Nanobody substitutions against a resolvase/invertase-type recombinase domain

The target is a resolvase/invertase-type recombinase catalytic domain-containing protein from Actinomycetes, and the sequence used here may be just one domain of it. The site combines a helix bearing both acidic and hydrophobic side chains with a stretch near the C-terminus. The binder is a 124-residue nanobody (VHH), and numbering runs sequentially along each chain. The structures and binding outcomes are all predictions, with no experimental measurements behind them.

Target sequence: MKPLIYGYMRVASDAPDDELDDIEQQMRRFAEVEGFCYATTFYECQNGSQAAFNELAEELQRTESHHVVVPSMSHISAHPILLAHMVQRLELDAAAQVVELCDVR

Starting nanobody: EVQLVESGGGVVQPGGSLRLSCAASGFTVSKAPMYWYRQAAGIERELIASITSLGRTKYVDSVKGRFTISRDNSENTMYLQMNSLRAEDTGLYYCTATVFTGSYGSDGDAGDYWGQGTLVTVSS

Predicted structure:
Amino acid sequence: MKPLIYGYMRVASDAPDDELDDIEQQMRRFAEVEGFCYATTFYECQNGSQAAFNELAEELQRTESHHVVVPSMSHISAHPILLAHMVQRLELDAAAQVVELCDVR
Amino acid sequence: EVQLVESGGGVVQPGGSLRLSCAASGFTVSKAPMYWYRQAAGIERELIASITSLGRTKYVDSVKGRFTISRDNSENTMYLQMNSLRAEDTGLYYCTATVFTGSYGSDGDAGDYWGQGTLVTVSS
Repeated sequence: MKPLIYGYMRVASDAPDDELDDIEQQMRRFAEVEGFCYATTFYECQNGSQAAFNELAEELQRTESHHVVVPSMSHISAHPILLAHMVQRLELDAAAQVVELCDVR
Repeated sequence: EVQLVESGGGVVQPGGSLRLSCAASGFTVSKAPMYWYRQAAGIERELIASITSLGRTKYVDSVKGRFTISRDNSENTMYLQMNSLRAEDTGLYYCTATVFTGSYGSDGDAGDYWGQGTLVTVSS
């Protein structure tokens, strides 16, 4: 049985749909080749918002799931200190790990 | 730029051992699924071993118990330890990787990459 993985991405209001689809397809292909079952994508649509991130954290706890994939860590936060706190929150609250598609940045 | 460079191939007697290396650049080996393929003369390339970013390994039945895939993150290198080699293991060995970028517009870097191959000859 394959473990669940959830996607999370921050979406600019003016982002073209085919750019968003391409990035999401990378997350889904990552799940496929890495042996995960891709559950769903959480989309954060407002600058500075954490509403979708909070829903993701609740879903991870509810389903006892431990894996999140993001296009890059900047989708969680561009601020390093806040990023560290948000990632730590997932680790502490849901025993969840965040995997970044972006390899070098 | 993503590059994969295999090394460690050579001529060995049956029952011998070799360790193949796949030095990677342009991505981190622990963040990409990676694979070993081999191609014997007159046969299509065959997937023989894989390792996921989580470290899960799989092997084709003909090499199970004899071959071990591993990674060294400090060297950014994947390895294939081949023990108890047989004549039928002779062939050209390729490493491959599936690389993700998480972005649009850098599609040239995302995708499947192959090394040039390293030759293993098992002969008495």

In the starting model, CDR1 meets target D103 and V33, and CDR2 meets target E34 and F36. In CDR3, F100 lies among target Q26, R29, F30, V33 and L101, the next three residues make backbone hydrogen bonds to target Q26, and Y104 rests against target E19 and D22. Each round makes one substitution in the baseline, meaning the best design so far, and is compared with it.

In round 1, the binder with S53->I in CDR2 is predicted to roughly match the baseline. Serine hydrogen bonds to target E34 through both its backbone and its hydroxyl. Isoleucine keeps the backbone bond and trades the other for packing against target F30 and E34, so the gain and loss may cancel. S53 stays.

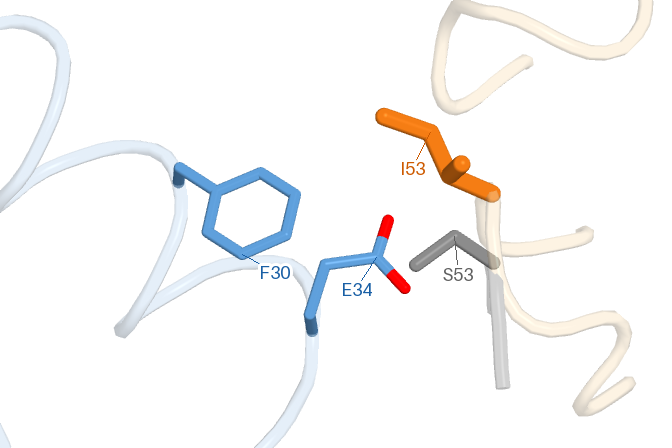
S53->I beside target F30 and E34, with the old side chain gray, the new one orange and target residues blue, as in all the close-ups. In every panel, a dashed line is a polar contact in that particular model; only those that persist from model to model count as bonds in the text.

In round 2, swapping in R56->H in CDR2 is expected to make the nanobody a stronger binder. Arginine only grazes target G35, and histidine has no consistent contact with the target, so the contacts do not explain the gain. H56 joins the baseline.

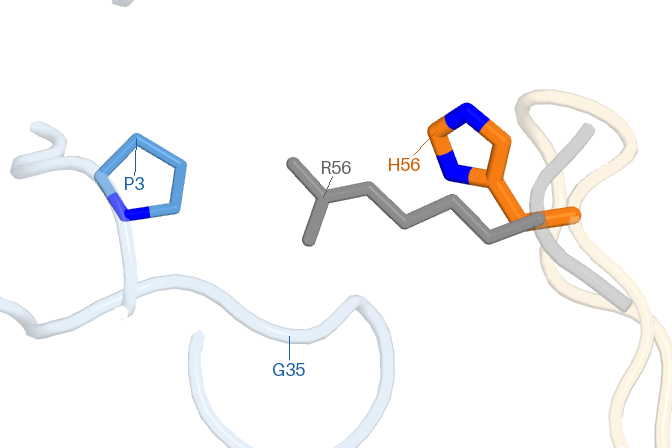
R56->H with target P3 and G35.

In round 3, the binder with Y104->I in CDR3 is predicted to bind far less avidly than the baseline. Tyrosine lies against target E19 and D22, whereas the isoleucine variant cannot be placed on the target reliably. A broad ring with a polar tip may suit this acidic part of the helix better than a branched hydrocarbon does. Y104 stays.

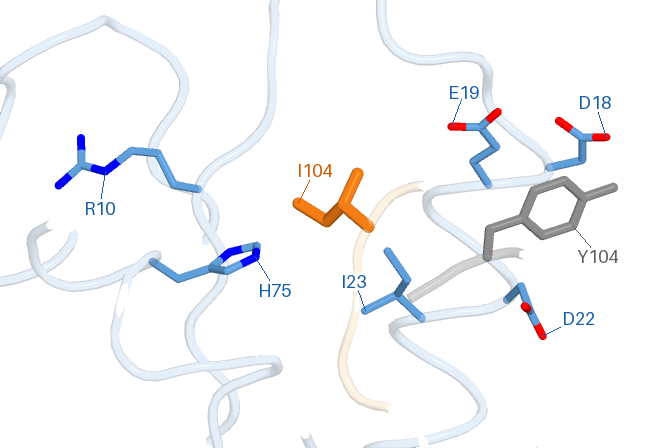
Y104->I laid onto the baseline pose, with target residues including E19, D22 and I23.

In round 4, F27->H in CDR1 is very harmful to modelled binding. Phenylalanine makes only a glancing contact with target D103, yet the histidine variant has no well-defined binding mode. That contact seems too small to account for the loss, and F27 may instead support the shape of its own loop. It is retained.

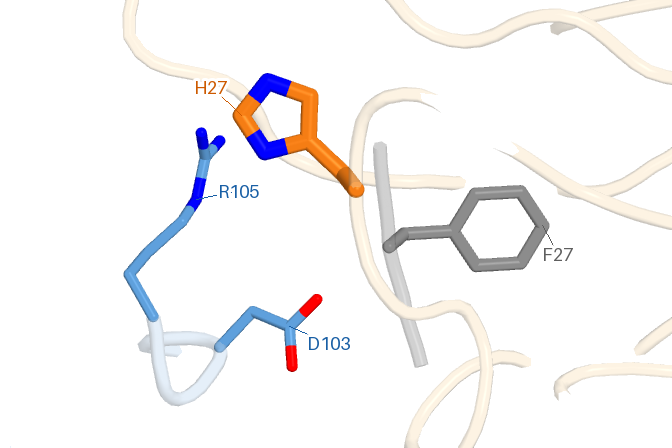
F27->H laid onto the baseline pose, with target D103 and R105.

In round 5, the binder takes on L54->F in CDR2, and the predicted result is weaker binding. Leucine sits against target F36, while phenylalanine also reaches target F30, Q97 and V99. Elsewhere, binder F27 and K31 pick up target C102, and K31 forms a salt bridge with target E100. These added contacts leave the decline unexplained, and they show that touching more of the target need not make a better design. L54 stays.

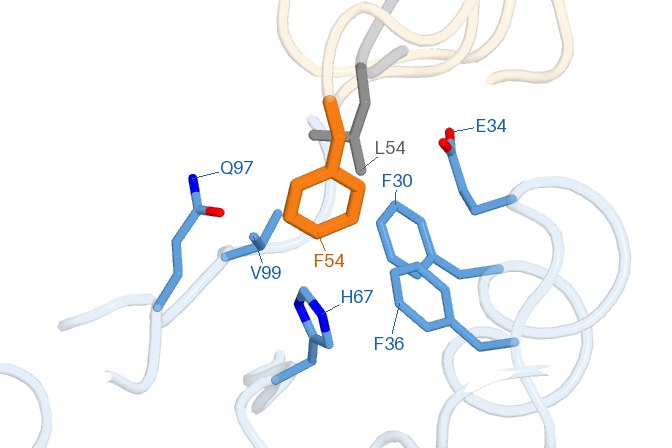
L54->F with target residues including F30, F36, Q97 and V99.

In round 6, the complex with the CDR3 variant T101->Y is computed to be tighter than the baseline complex. Threonine hydrogen bonds to target Q26 through backbone and side chain. Tyrosine keeps the backbone bond and adds packing against target C102 and V104, and the nanobody shifts on the site. Binder K31 gains a salt bridge to target E100, binder V99 meets target C102, and the backbone of binder F100 hydrogen bonds to that of C102. In exchange, binder T52 leaves target E34, and binder F100 and G102 lose their contacts with target Q26. The larger ring plausibly favors a seating that makes more use of the target's C-terminal stretch. Y101 joins H56 in the baseline.

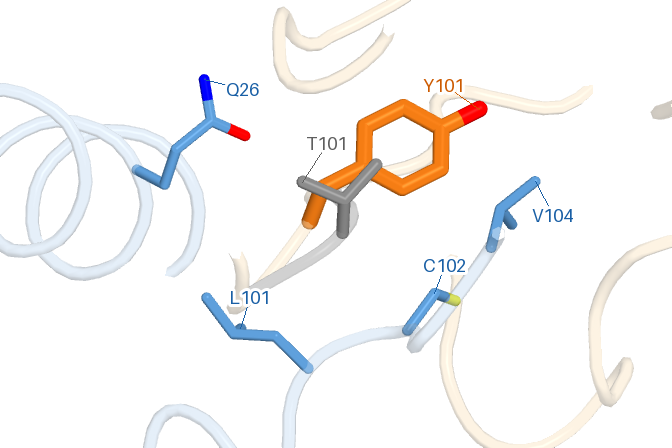
T101->Y with target Q26, L101, C102 and V104.

In round 7, the binder with P33->S in CDR1 is predicted to underperform the baseline. Proline presses against target V33 and E34. Serine replaces that packing with a hydrogen bond to E34, and binder T52 regains contact with the same glutamate. The polar bond apparently does not make up for the lost nonpolar contact with target V33. The substitution is dropped.

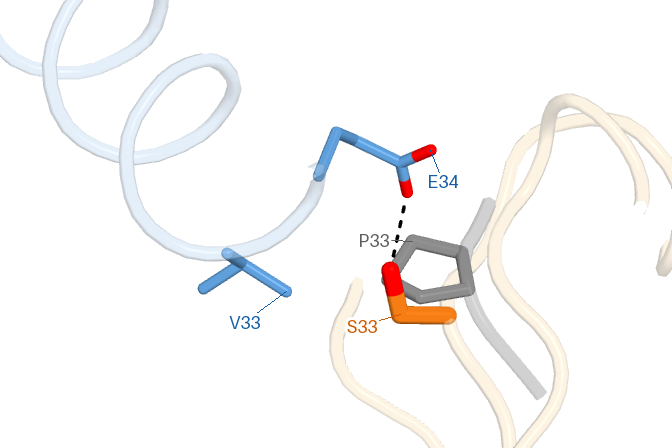
P33->S with target V33 and E34.

In round 8, swapping in K31->E in CDR1 is expected to leave the nanobody a weaker binder. Lysine lies against target E100 and C102 and forms a salt bridge with E100. Glutamate keeps the C102 contact but puts a negative charge beside target E100. Exchanging attraction for repulsion is the likely cost, even though binder L54 gains contact with target Q97 and V99. K31 stays.

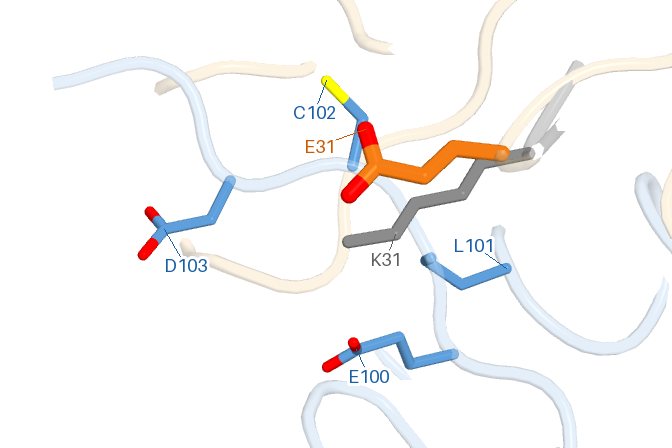
K31->E with target E100, L101, C102 and D103.

In round 9, the binder with Y101->K in CDR3 is predicted to bind much less avidly than the baseline. Tyrosine makes a backbone hydrogen bond to target Q26 and covers target C102 and V104, while the lysine variant finds no dependable placement. Since the earlier threonine is compatible with a bound complex, the trouble may be a flexible, charged side chain on a largely nonpolar patch, as well as the missing ring. Y101 stays.

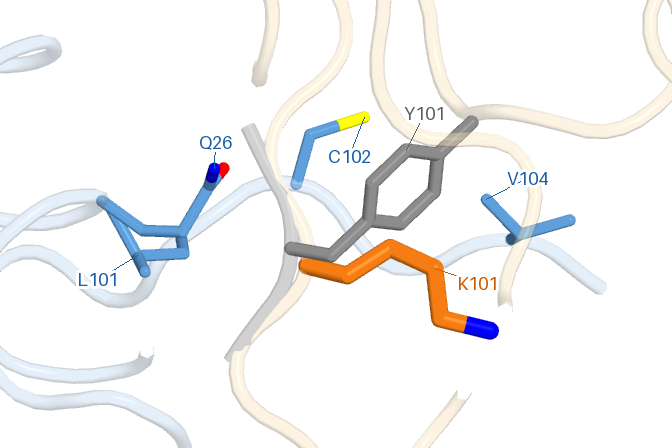
Y101->K with target Q26, L101, C102 and V104.

In round 10, G102->W in CDR3 is severely detrimental to computed binding. The glycine backbone hydrogen bonds to the backbone of target C102, and with tryptophan the bound arrangement becomes uncertain. Two main chains this close probably leave little room for a bulky ring, and the loop may also rely on backbone angles that glycine adopts easily. G102 is kept.

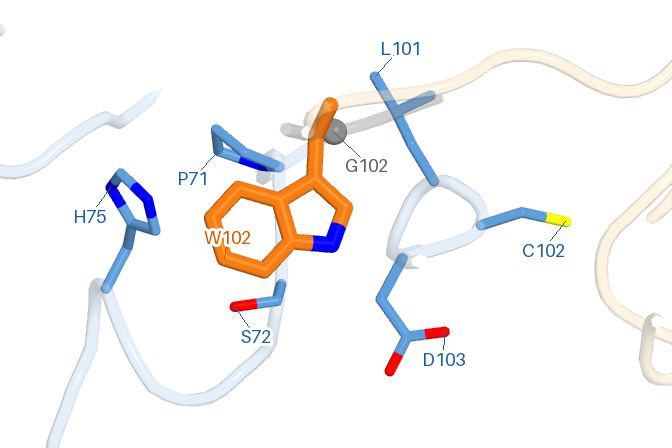
G102->W with target residues including P71, L101 and C102.

In round 11, the binder takes on Y104->K in CDR3, and the predicted result is a large loss of binding. Tyrosine contacts target E19 and D22, and although a positive charge might seem to complement them, the lysine variant yields no convincing complex. With both isoleucine and lysine faring badly, the position appears to need something of tyrosine's shape that neither hydrophobicity nor charge supplies alone. Y104 stays.

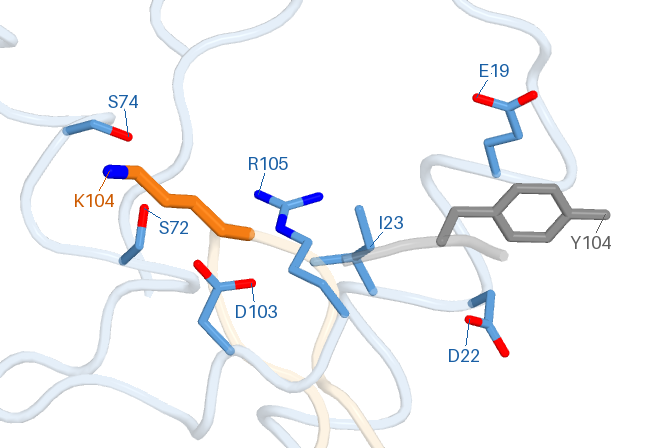
Y104->K laid onto the baseline pose, with target residues including E19, D22 and I23.

In round 12, the complex with the CDR1 variant P33->K is modelled as tighter than the baseline complex. Where proline rests on target V33 and E34, lysine keeps the V33 packing, hydrogen bonds to the V33 backbone, and uses its own backbone to bond to E34. Binder T98 also gains contact with target V33, while binder F100 loses target L101. Lysine may succeed where serine does not because its long aliphatic stem still covers target V33 as the hydrogen bonds are added. K33 joins H56 and Y101 in the baseline.

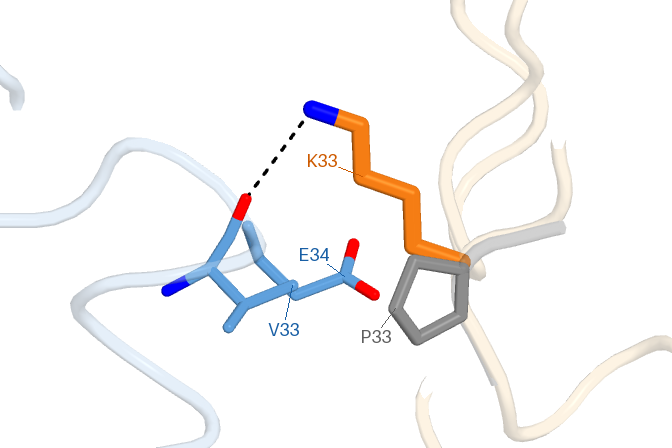
P33->K with target V33 and E34.

In round 13, the binder with K31->V in CDR1 is predicted to fall far short of the baseline. Lysine provides the salt bridge to target E100 and packing against E100 and C102, and the valine variant cannot be positioned with confidence. Together with the glutamate result, this suggests that both reach and positive charge matter here, and valine has neither. K31 stays.

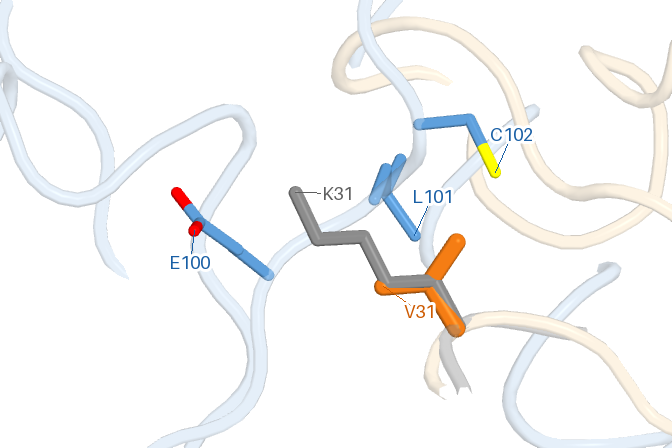
K31->V laid onto the baseline pose, with target E100, L101 and C102.

In round 14, swapping in A32->H in CDR1 is expected to leave the nanobody a much weaker binder. Alanine only brushes target E34. With histidine, the nanobody sits differently on the target, and the new residue makes just a faint contact with target E59. A larger side chain between binder K31 and K33 may disturb the loop that presents them. A32 is retained.

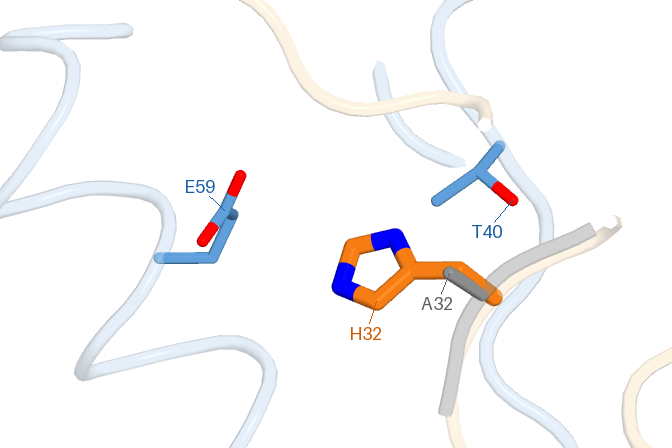
A32->H with target T40 and E59, the baseline binder laid onto the variant's pose.

In round 15, the binder with V99->Y in CDR3 is predicted to bind far less avidly than the baseline. Both side chains contact target C102, so the differences lie elsewhere. Binder K31 gains target L101, and binder T52 gains packing and a hydrogen bond with target E34. However, the backbone hydrogen bonds from binder K33 to target E34 and from binder G102 to target C102 are lost. The extra bulk may pull both loops out of alignment. Valine stays.

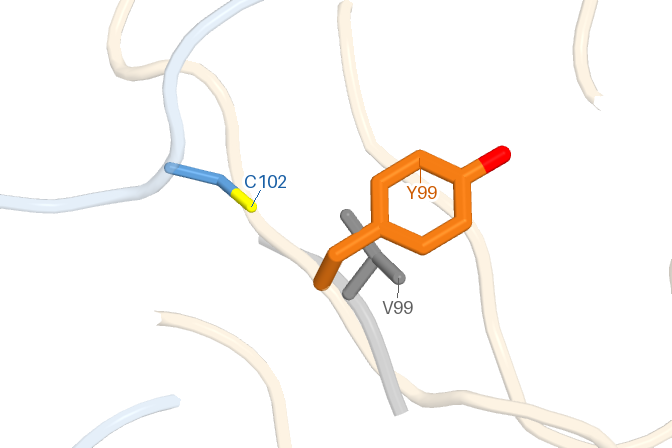
V99->Y with target C102.

In round 16, S103->P in CDR3 is very harmful to predicted binding. Serine lightly touches target I23 and V104, while proline lies against target D103. Binder D107 gains a salt bridge with target R105, but binder Y101 loses contact with target D103, and binder K33 loses its backbone bond to target E34. Proline's constrained backbone may reshape CDR3 enough to unsettle the wider interface. S103 stays.

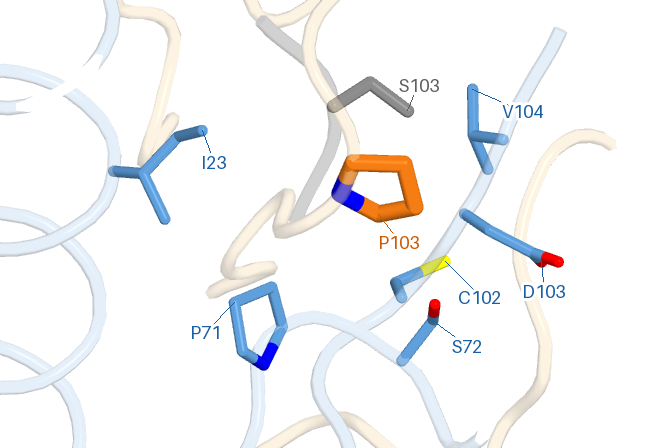
S103->P with target residues including I23, D103 and V104.

The best design overall is the round 12 variant, which carries R56->H, T101->Y and P33->K. It is predicted to bind far better than the starting nanobody, although confidence in its modelled interface is only moderate.

Final nanobody: EVQLVESGGGVVQPGGSLRLSCAASGFTVSKAKMYWYRQAAGIERELIASITSLGHTKYVDSVKGRFTISRDNSENTMYLQMNSLRAEDTGLYYCTATVFYGSYGSDGDAGDYWGQGTLVTVSS

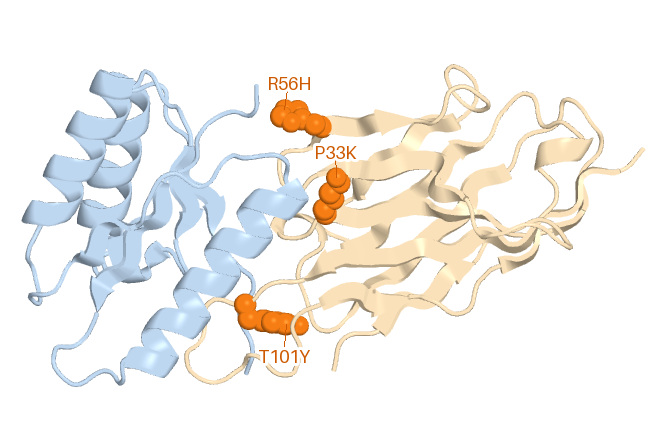
The whole final complex, with the target pale blue, the binder pale orange and the side chains that differ from the start as orange spheres.

The predictions favor a binder that holds both the target's helix and its C-terminal stretch. On the helix, they favor aromatic side chains in CDR3, with binder Y104 against target E19 and binder F100, which is not varied here, against target R29, F30 and V33. Binder position 33 does best with lysine, which both covers target V33 and makes hydrogen bonds. In CDR2, serine and isoleucine serve about equally at 53 beside target E34, leucine is preferred to phenylalanine at 54 beside target F36, and histidine is preferred to arginine at 56 for no evident contact reason.

On the C-terminal stretch, the predictions favor a long, positive side chain at binder 31 to pair with target E100, tyrosine at binder 101 across target C102 to V104, and backbone hydrogen bonds from binder F100 and G102 to target C102. On the binder, they disfavor an acidic or short side chain at 31, serine at 33, lysine at 101, isoleucine or lysine at 104, added bulk at 32, 99 or 102, histidine at 27 and proline at 103. Several of these positions hardly meet the target, so a sparse contact is no assurance that a residue is free to change.